Side chains and predicted binding in a minibinder against a phage connector protein

The target was the phage gp6-like head-tail connector protein from Lactobacillales.

Target sequence: MESYLKEFKERNQIFHSSDDDSIKEQLNDSFEDIRTLIGDFDPKVYRKGKELVFERTRYVRNEALEYFYPNFQQSIMDASIDISGGEGFGNTP

Starting binder sequence: SAEEIVEILLHAAEILMNEAMPKFKGSRLTIKAFNILMKGVKEVKSDPGSEEAKKLLKESIEILKELAKIFKEAGEEELAKEIEEVVKKLESQ

Modelled complex:
Amino acid sequence: MESYLKEFKERNQIFHSSDDDSIKEQLNDSFEDIRTLIGDFDPKVYRKGKELVFERTRYVRNEALEYFYPNFQQSIMDASIDISGGEGFGNTP
Amino acid sequence: SAEEIVEILLHAAEILMNEAMPKFKGSRLTIKAFNILMKGVKEVKSDPGSEEAKKLLKESIEILKELAKIFKEAGEEELAKEIEEVVKKLESQ
Repeated sequence: MESYLKEFKERNQIFHSSDDDSIKEQLNDSFEDIRTLIGDFDPKVYRKGKELVFERTRYVRNEALEYFYPNFQQSIMDASIDISGGEGFGNTP
Repeated sequence: SAEEIVEILLHAAEILMNEAMPKFKGSRLTIKAFNILMKGVKEVKSDPGSEEAKKLLKESIEILKELAKIFKEAGEEELAKEIEEVVKKLESQ
């Protein structure tokens, strides 16, 4: 999770290290939450899943987690379908 | 009908994201229920007569009943009633 800690801090313009341990824990909690909601995914490959992890973490840090779920309901449901649809077949040109 | 089952399962998933998760954020059972419901949606859409579809429908009913009980015990009577109505609709299918 260290590579995601740096990326998260850069995106959210966090330039200090005083919260690094809490952000790491929040990113881990968010990853487990999102993985359980939509199914297993690799954050390096499935960008939408990584974005959901980062958004949940941002909502946690703003003490607004209760609003994350309704605000991202459609994104979460779409991601769940995408992961299942990954068993589908891509067409060749 | 398979189309009606999918609509009911999607409605239940929406209730969980919009109402249950805000009130019970971090609830593992609610998160697990959402995952089962979405797996059910995908399986019923692709193969409505399959044994996996029947299993997921049964699991959905069981976990929604458990959630309704927990919601009642927590004083969330309206939420519990909504979930019980979803269970009735699923059981009538």

All structures and effects on binding described here were computed rather than measured, and are best read as plausible estimates.

The first candidate changed binder isoleucine 31 to leucine, and computed binding went up sharply. From the second helix, Ile31 had rested against target Thr36 and Leu37. Leucine kept both and also reached Asp33 and Tyr69, probably because branching farther from the backbone suited this surface. Binder Arg28 and Asn35 gained hydrogen bonds to the target, although Lys42 lost one. This candidate became the template, the design on which further substitutions were made.

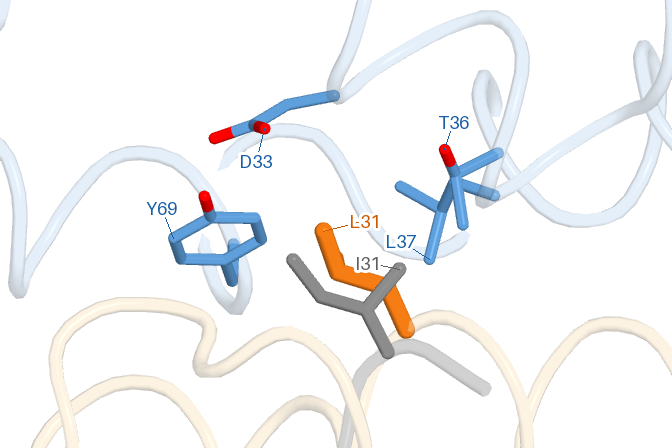
Isoleucine 31 to leucine near target Asp33, Thr36, Leu37 and Tyr69, with the old side chain gray, the new one orange and target residues blue. Dashes in these pictures mark polar contacts in a single prediction; the discussion ignores those that don't recur across predictions.

Changing phenylalanine 34 to asparagine, also in the second helix, was predicted to be strongly deleterious. The ring had covered a hydrophobic patch formed by target Leu37, Ile76 and Met77. Asparagine reached only Met77, the binder shifted, and its Met17 lost contact with target Tyr69, Gln73 and Ile76. A small polar amide apparently could not replace a broad nonpolar ring, and Phe34 stayed.

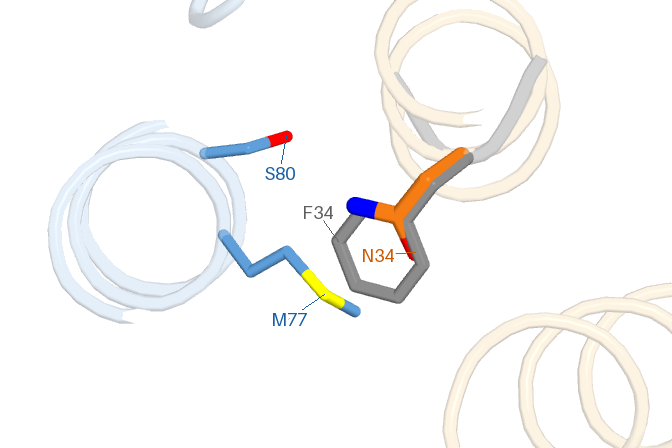
Phenylalanine 34 to asparagine near target Met77 and Ser80, with the old binder overlaid on the new pose.

The substitution of asparagine 35 to histidine was predicted to be neutral. Both side chains hydrogen bonded from the second helix to the backbone of target Leu37. Histidine also leaned against that residue, while binder Met17 lost contact with target Tyr69, so gain and loss may have cancelled. The template was unchanged.

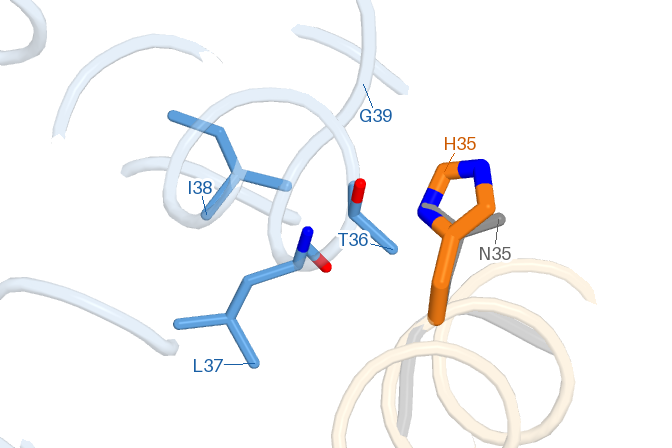
Asparagine 35 to histidine beside target Thr36, Leu37, Ile38 and Gly39.

The next candidate combined leucine 10 to glutamate, glutamate 14 to glutamine, asparagine 35 to histidine and lysine 55 to glutamate. The modelled interaction got stronger. In the first helix, positions 10 and 14 went from grazing target Met77 to lying against it. His35 behaved as before, and position 55, in the third helix, made no lasting target contact in either form. Binder Lys25 gained contacts with target Leu65 and Glu66. No single substitution could be credited, particularly as His35 alone had been neutral. All four entered the template.

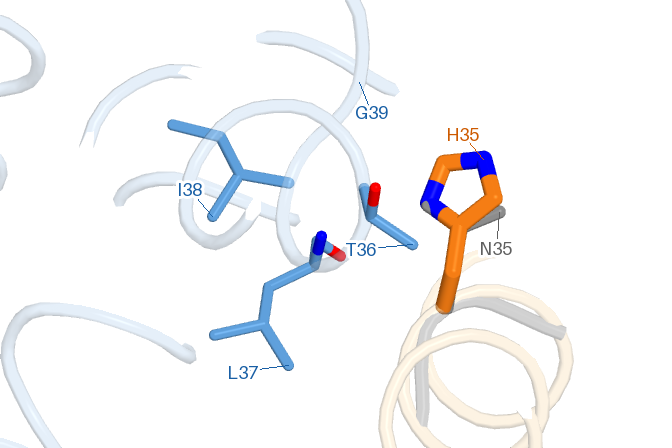
Asparagine 35 to histidine in the combined candidate, with target Thr36 through Gly39.

Changing lysine 42 to phenylalanine was expected to enhance affinity. Both residues met target Ile81, Ser84 and Gly85 from the second helix, so the difference may have lain in fit: a flat, uncharged ring can cover an isoleucine and the backbone exposed at a glycine more snugly than a flexible, charged chain. Binder Met17 also regained a contact with target Ile76. Phe42 was carried forward.

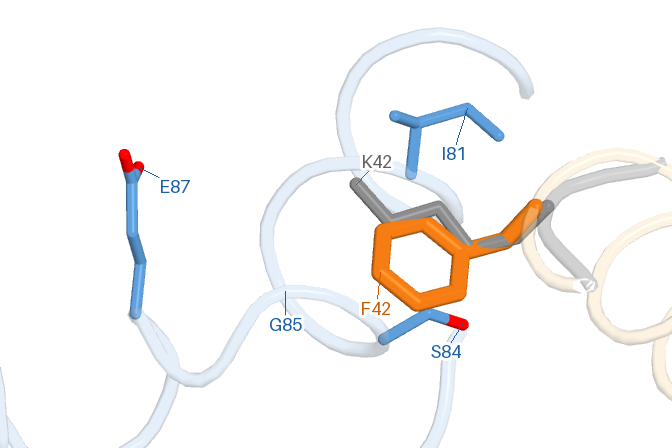
Lysine 42 to phenylalanine near target Ile81, Ser84 and Gly85.

With leucine 31 to arginine, computed binding stayed about level. Arginine kept the contacts with target Thr36 and Leu37 and formed a salt bridge to Asp33, but the bridge between binder Lys25 and target Glu66 disappeared. One charge pair may simply have offset the other. The template kept Leu31.

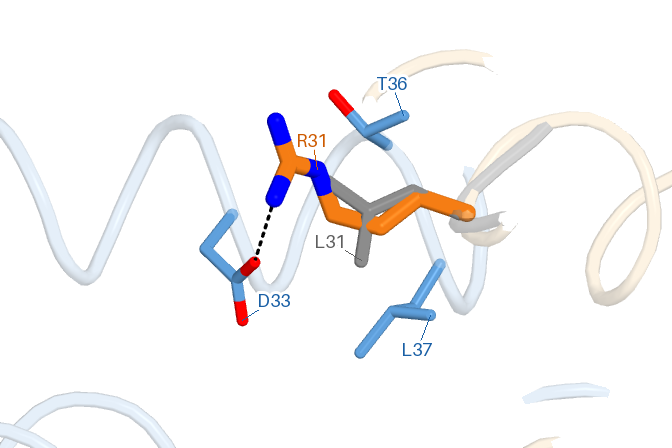
Leucine 31 to arginine beside target Asp33, Thr36 and Leu37.

Arginine 28 to tyrosine, early in the second helix, was predicted to destabilize the complex greatly. Arginine had only brushed target Thr36, whereas tyrosine hydrogen bonded to Asp33 and pressed against Leu37 and Tyr69. However, the binder moved, and its first helix lost contacts with target Met77 and Tyr69. The local gains seemed to come at the expense of the wider interface, and the candidate was dropped.

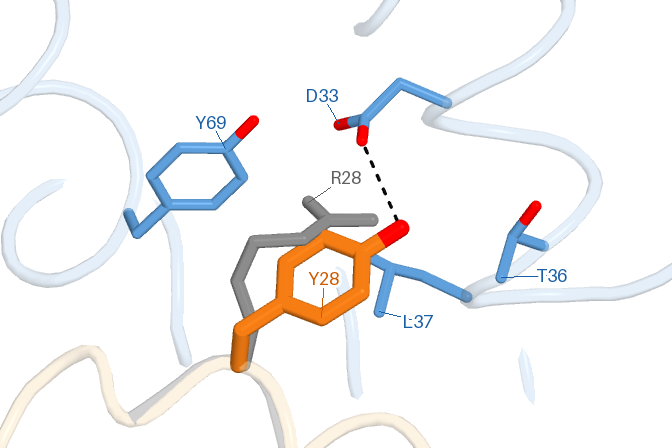
Arginine 28 to tyrosine near target Asp33, Leu37 and Tyr69, with the old binder overlaid on the new pose.

Another candidate joined methionine 17 to arginine, lysine 32 to isoleucine, methionine 38 to arginine and lysine 39 to aspartate. Computed binding went down steeply. Binder Met17 had lain against target Tyr69, Gln73 and Ile76, and binder Met38 against target Met77, Ser80 and Ile81. In the shifted complex, the arginines reached only Met77 and Ile81, respectively. Ile32 gained a hold on target Thr36 and Leu37, while position 39 stayed peripheral. Placing charges on largely nonpolar surface was a plausible cause, though neither arginine was tested alone. None of these was kept.

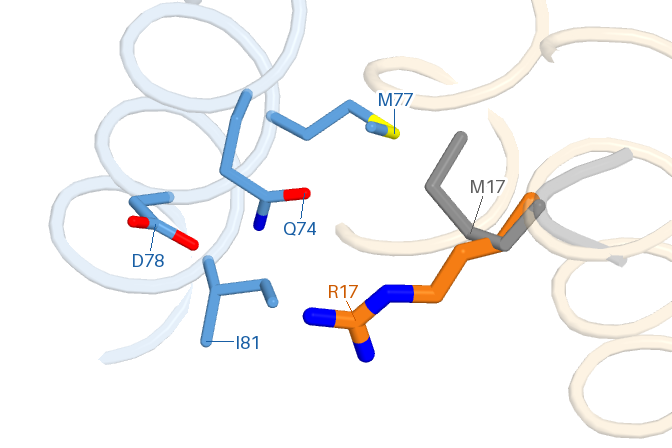
Methionine 17 to arginine near target Gln74, Met77, Asp78 and Ile81, with the old binder overlaid on the new pose.

Together, glutamine 14 to asparagine, methionine 17 to phenylalanine, phenylalanine 34 to tyrosine and phenylalanine 42 to lysine were expected to reduce affinity severely. The binder sat differently, with positions 14, 17 and 34 near target Phe89 or Gly90, and Lys42 without a steady partner. Since the whole arrangement changed, the contacts could not single out a cause. The template stood.

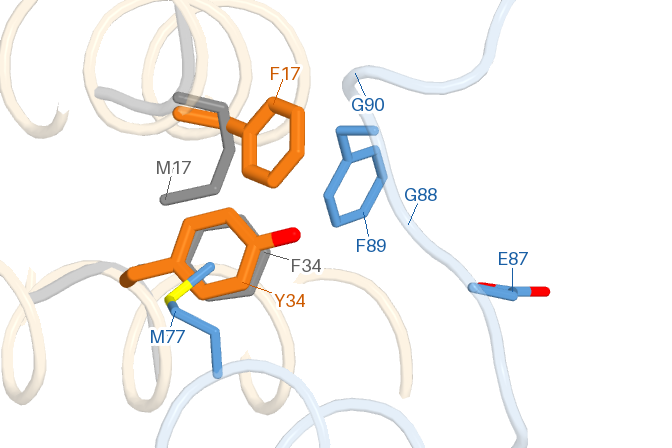
Phenylalanine 34 to tyrosine and methionine 17 to phenylalanine near target Met77, Phe89 and Gly90, with the old binder overlaid on the new pose.

After the substitution of phenylalanine 42 to methionine, the modelled interaction got weaker. Methionine still met target Ile81 and Ser84 but missed Gly85, and binder Val41 lost touch with target Ile81. Hydrophobicity alone therefore seemed insufficient here, and the phenylalanine was retained.

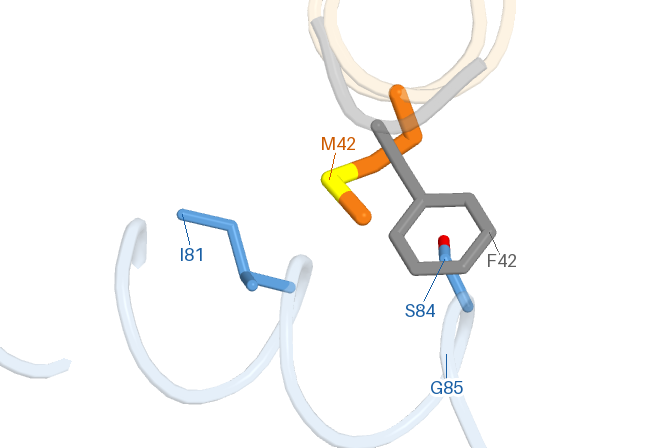
Phenylalanine 42 to methionine beside target Ile81, Ser84 and Gly85.

A candidate carrying methionine 17 to threonine, histidine 35 to lysine, methionine 38 to leucine and phenylalanine 42 to tyrosine was predicted to be highly deleterious. All four original residues had contacted the target. The altered binder could not be placed reliably, so there were no new contacts to explain the result, and it was set aside.

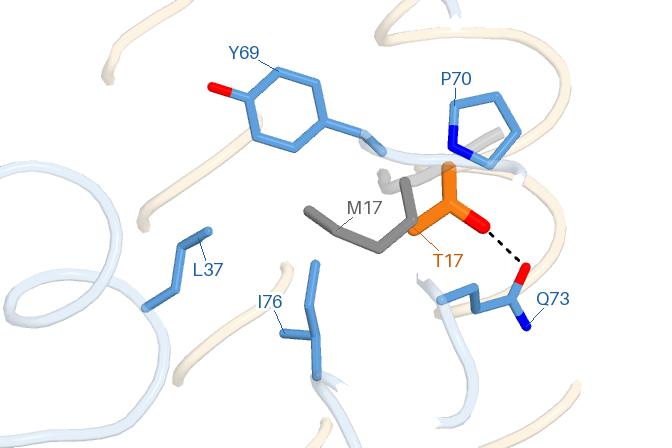
Methionine 17 to threonine, shown with target Tyr69, Gln73 and Ile76.

Histidine 35 to serine left expected affinity essentially unchanged. The short serine lost the hydrogen bond to the backbone of target Leu37 and only skimmed Thr36 and Leu37. With asparagine, histidine and serine all faring alike, that bond probably contributed little. His35 remained in the template.

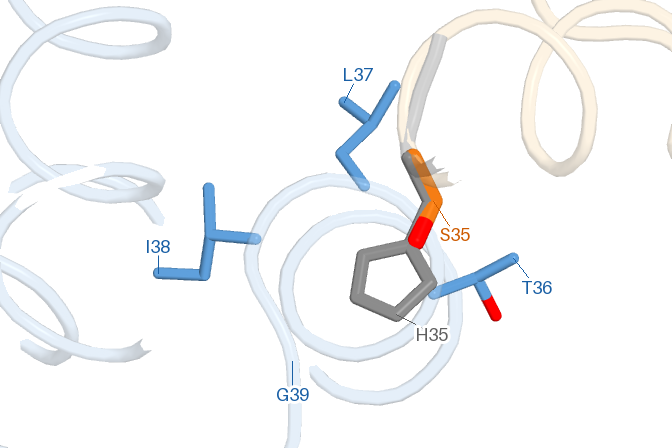
Histidine 35 to serine beside target Thr36 through Gly39.

Phenylalanine 34 to tyrosine, now on its own, was predicted to destabilize the complex markedly. Tyrosine still contacted target Leu37 and Ile76, but traded nonpolar contact with Met77 for a hydrogen bond to its backbone. Binder Glu10 and Gln14 also came away from target Met77. The added hydroxyl presumably crowded the site or was costly to bury, and was not adopted.

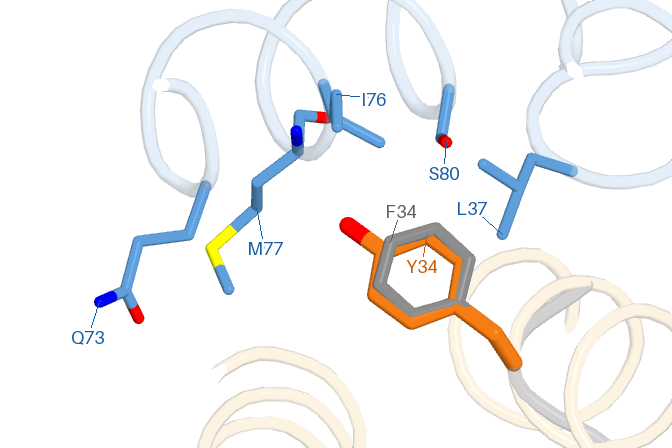
Phenylalanine 34 to tyrosine among target Leu37, Ile76 and Met77.

The change of phenylalanine 42 to histidine was predicted to be neutral. Histidine kept target Ser84 and Gly85 but lost Ile81, while binder Arg28 gained contact with target Thr36. Because histidine matched phenylalanine where lysine and methionine had fallen short, a flat ring appeared to matter more than hydrophobicity. The template still carried Phe42.

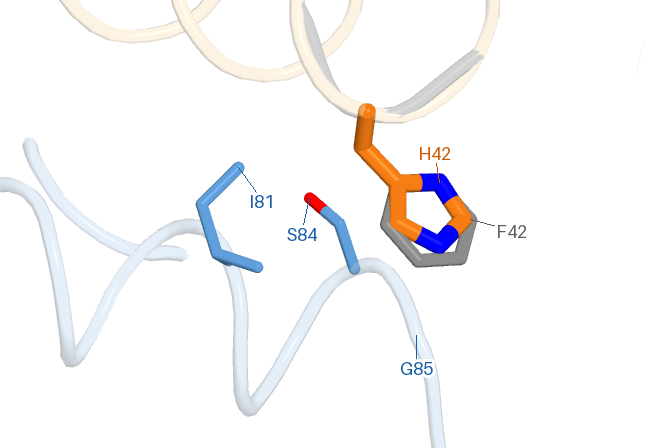
Phenylalanine 42 to histidine near target Ile81, Ser84 and Gly85.

For methionine 17 to isoleucine, the modelled interaction was about as strong as before. Isoleucine met the same target residues, Tyr69, Gln73 and Ile76, suggesting that another nonpolar side chain of similar size could serve. Binder Lys25 lost its contacts with target Leu65 and Glu66, including the salt bridge, while binder Met21 gained one with target Leu37. Met17 was kept.

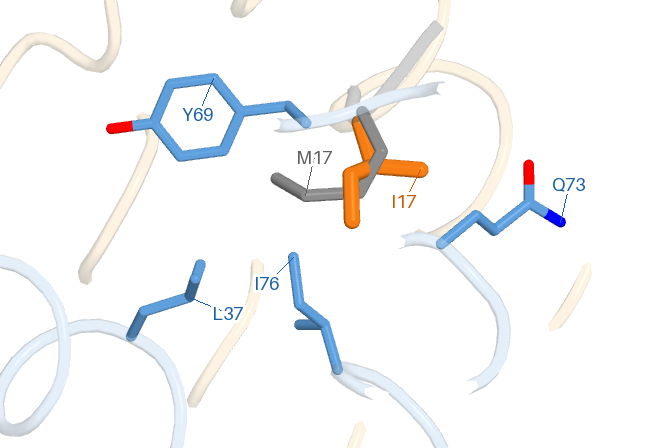
Methionine 17 to isoleucine among target Leu37, Tyr69, Gln73 and Ile76.

Combining methionine 17 to glutamine, proline 22 to isoleucine, histidine 35 to glutamate and lysine 39 to glycine sent computed binding far down. The binder took up a different position, in which residue 17 had left its usual partners for target Met77 and residue 22 had lost target Glu66 and Pro70. Glu35 lay against target Leu37 and Ile38. Polarity at position 17 or a helix-loosening glycine could have contributed, but the effects were inseparable. The candidate was discarded.

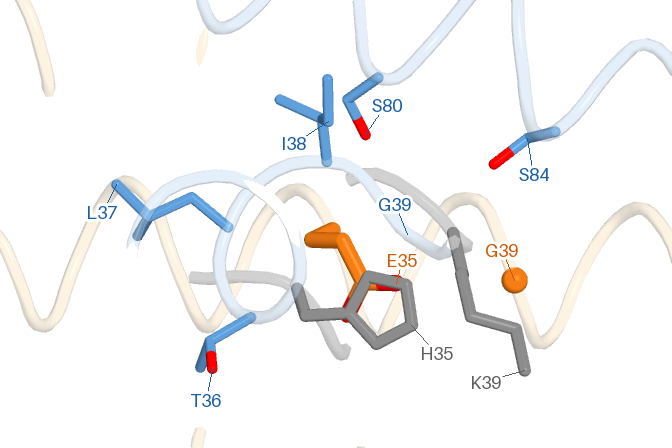
Histidine 35 to glutamate and lysine 39 to glycine, with target Leu37, Ile38, Ser80 and Ser84.

Methionine 38 to leucine was expected to reduce affinity greatly. Leucine kept target Ser80 and Ile81, but lost Met77 and met Phe89 as the binder settled into another arrangement. Both side chains are hydrophobic, so the longer, unbranched shape of methionine was probably what suited this site. The substitution was not retained.

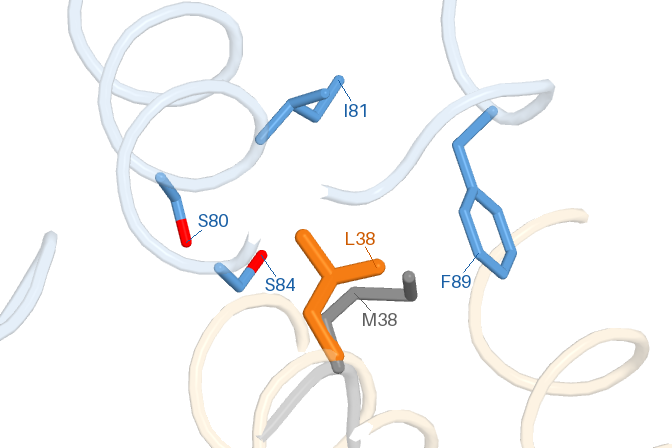
Methionine 38 to leucine near target Ser80, Ile81 and Phe89, with the old binder overlaid on the new pose.

The best design overall was thus the template carrying Glu10, Gln14, Leu31, His35, Phe42 and Glu55, whose predicted binding was far stronger than that of the starting design.

Final binder sequence: SAEEIVEILEHAAQILMNEAMPKFKGSRLTLKAFHILMKGVFEVKSDPGSEEAKELLKESIEILKELAKIFKEAGEEELAKEIEEVVKKLESQ

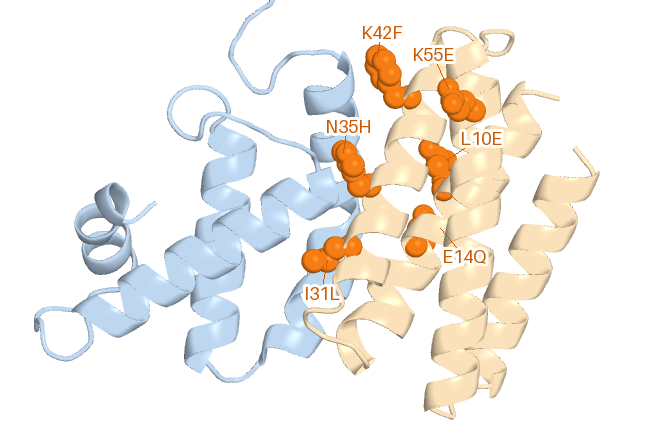
The whole final complex, with the target pale blue, the binder pale orange and side chains that differ from the start as orange spheres.

The predictions favored a binder that covered target Leu37, Tyr69, Ile76, Met77 and Ile81 with closely fitting nonpolar side chains. On the binder's second helix, this meant phenylalanine at 34, methionine at 38, a ring such as phenylalanine or histidine at 42, and leucine or arginine at 31, both of which reached target Asp33. On the first helix, it meant methionine or isoleucine at 17. Binder Glu10 and Gln14 lay against target Met77 and binder Asn18 hydrogen bonded to target Gln73, although their separate contributions were untested. Position 35 tolerated several polar residues.

The predictions disfavored an amide or an added hydroxyl at binder position 34, leucine at 38, lysine or methionine at 42 and tyrosine at 28. Polar or charged residues at 17 and 38 also fared poorly, though only tested in combinations. Above all, a new hydrogen bond did not compensate for disturbing how the two helices sat on the target.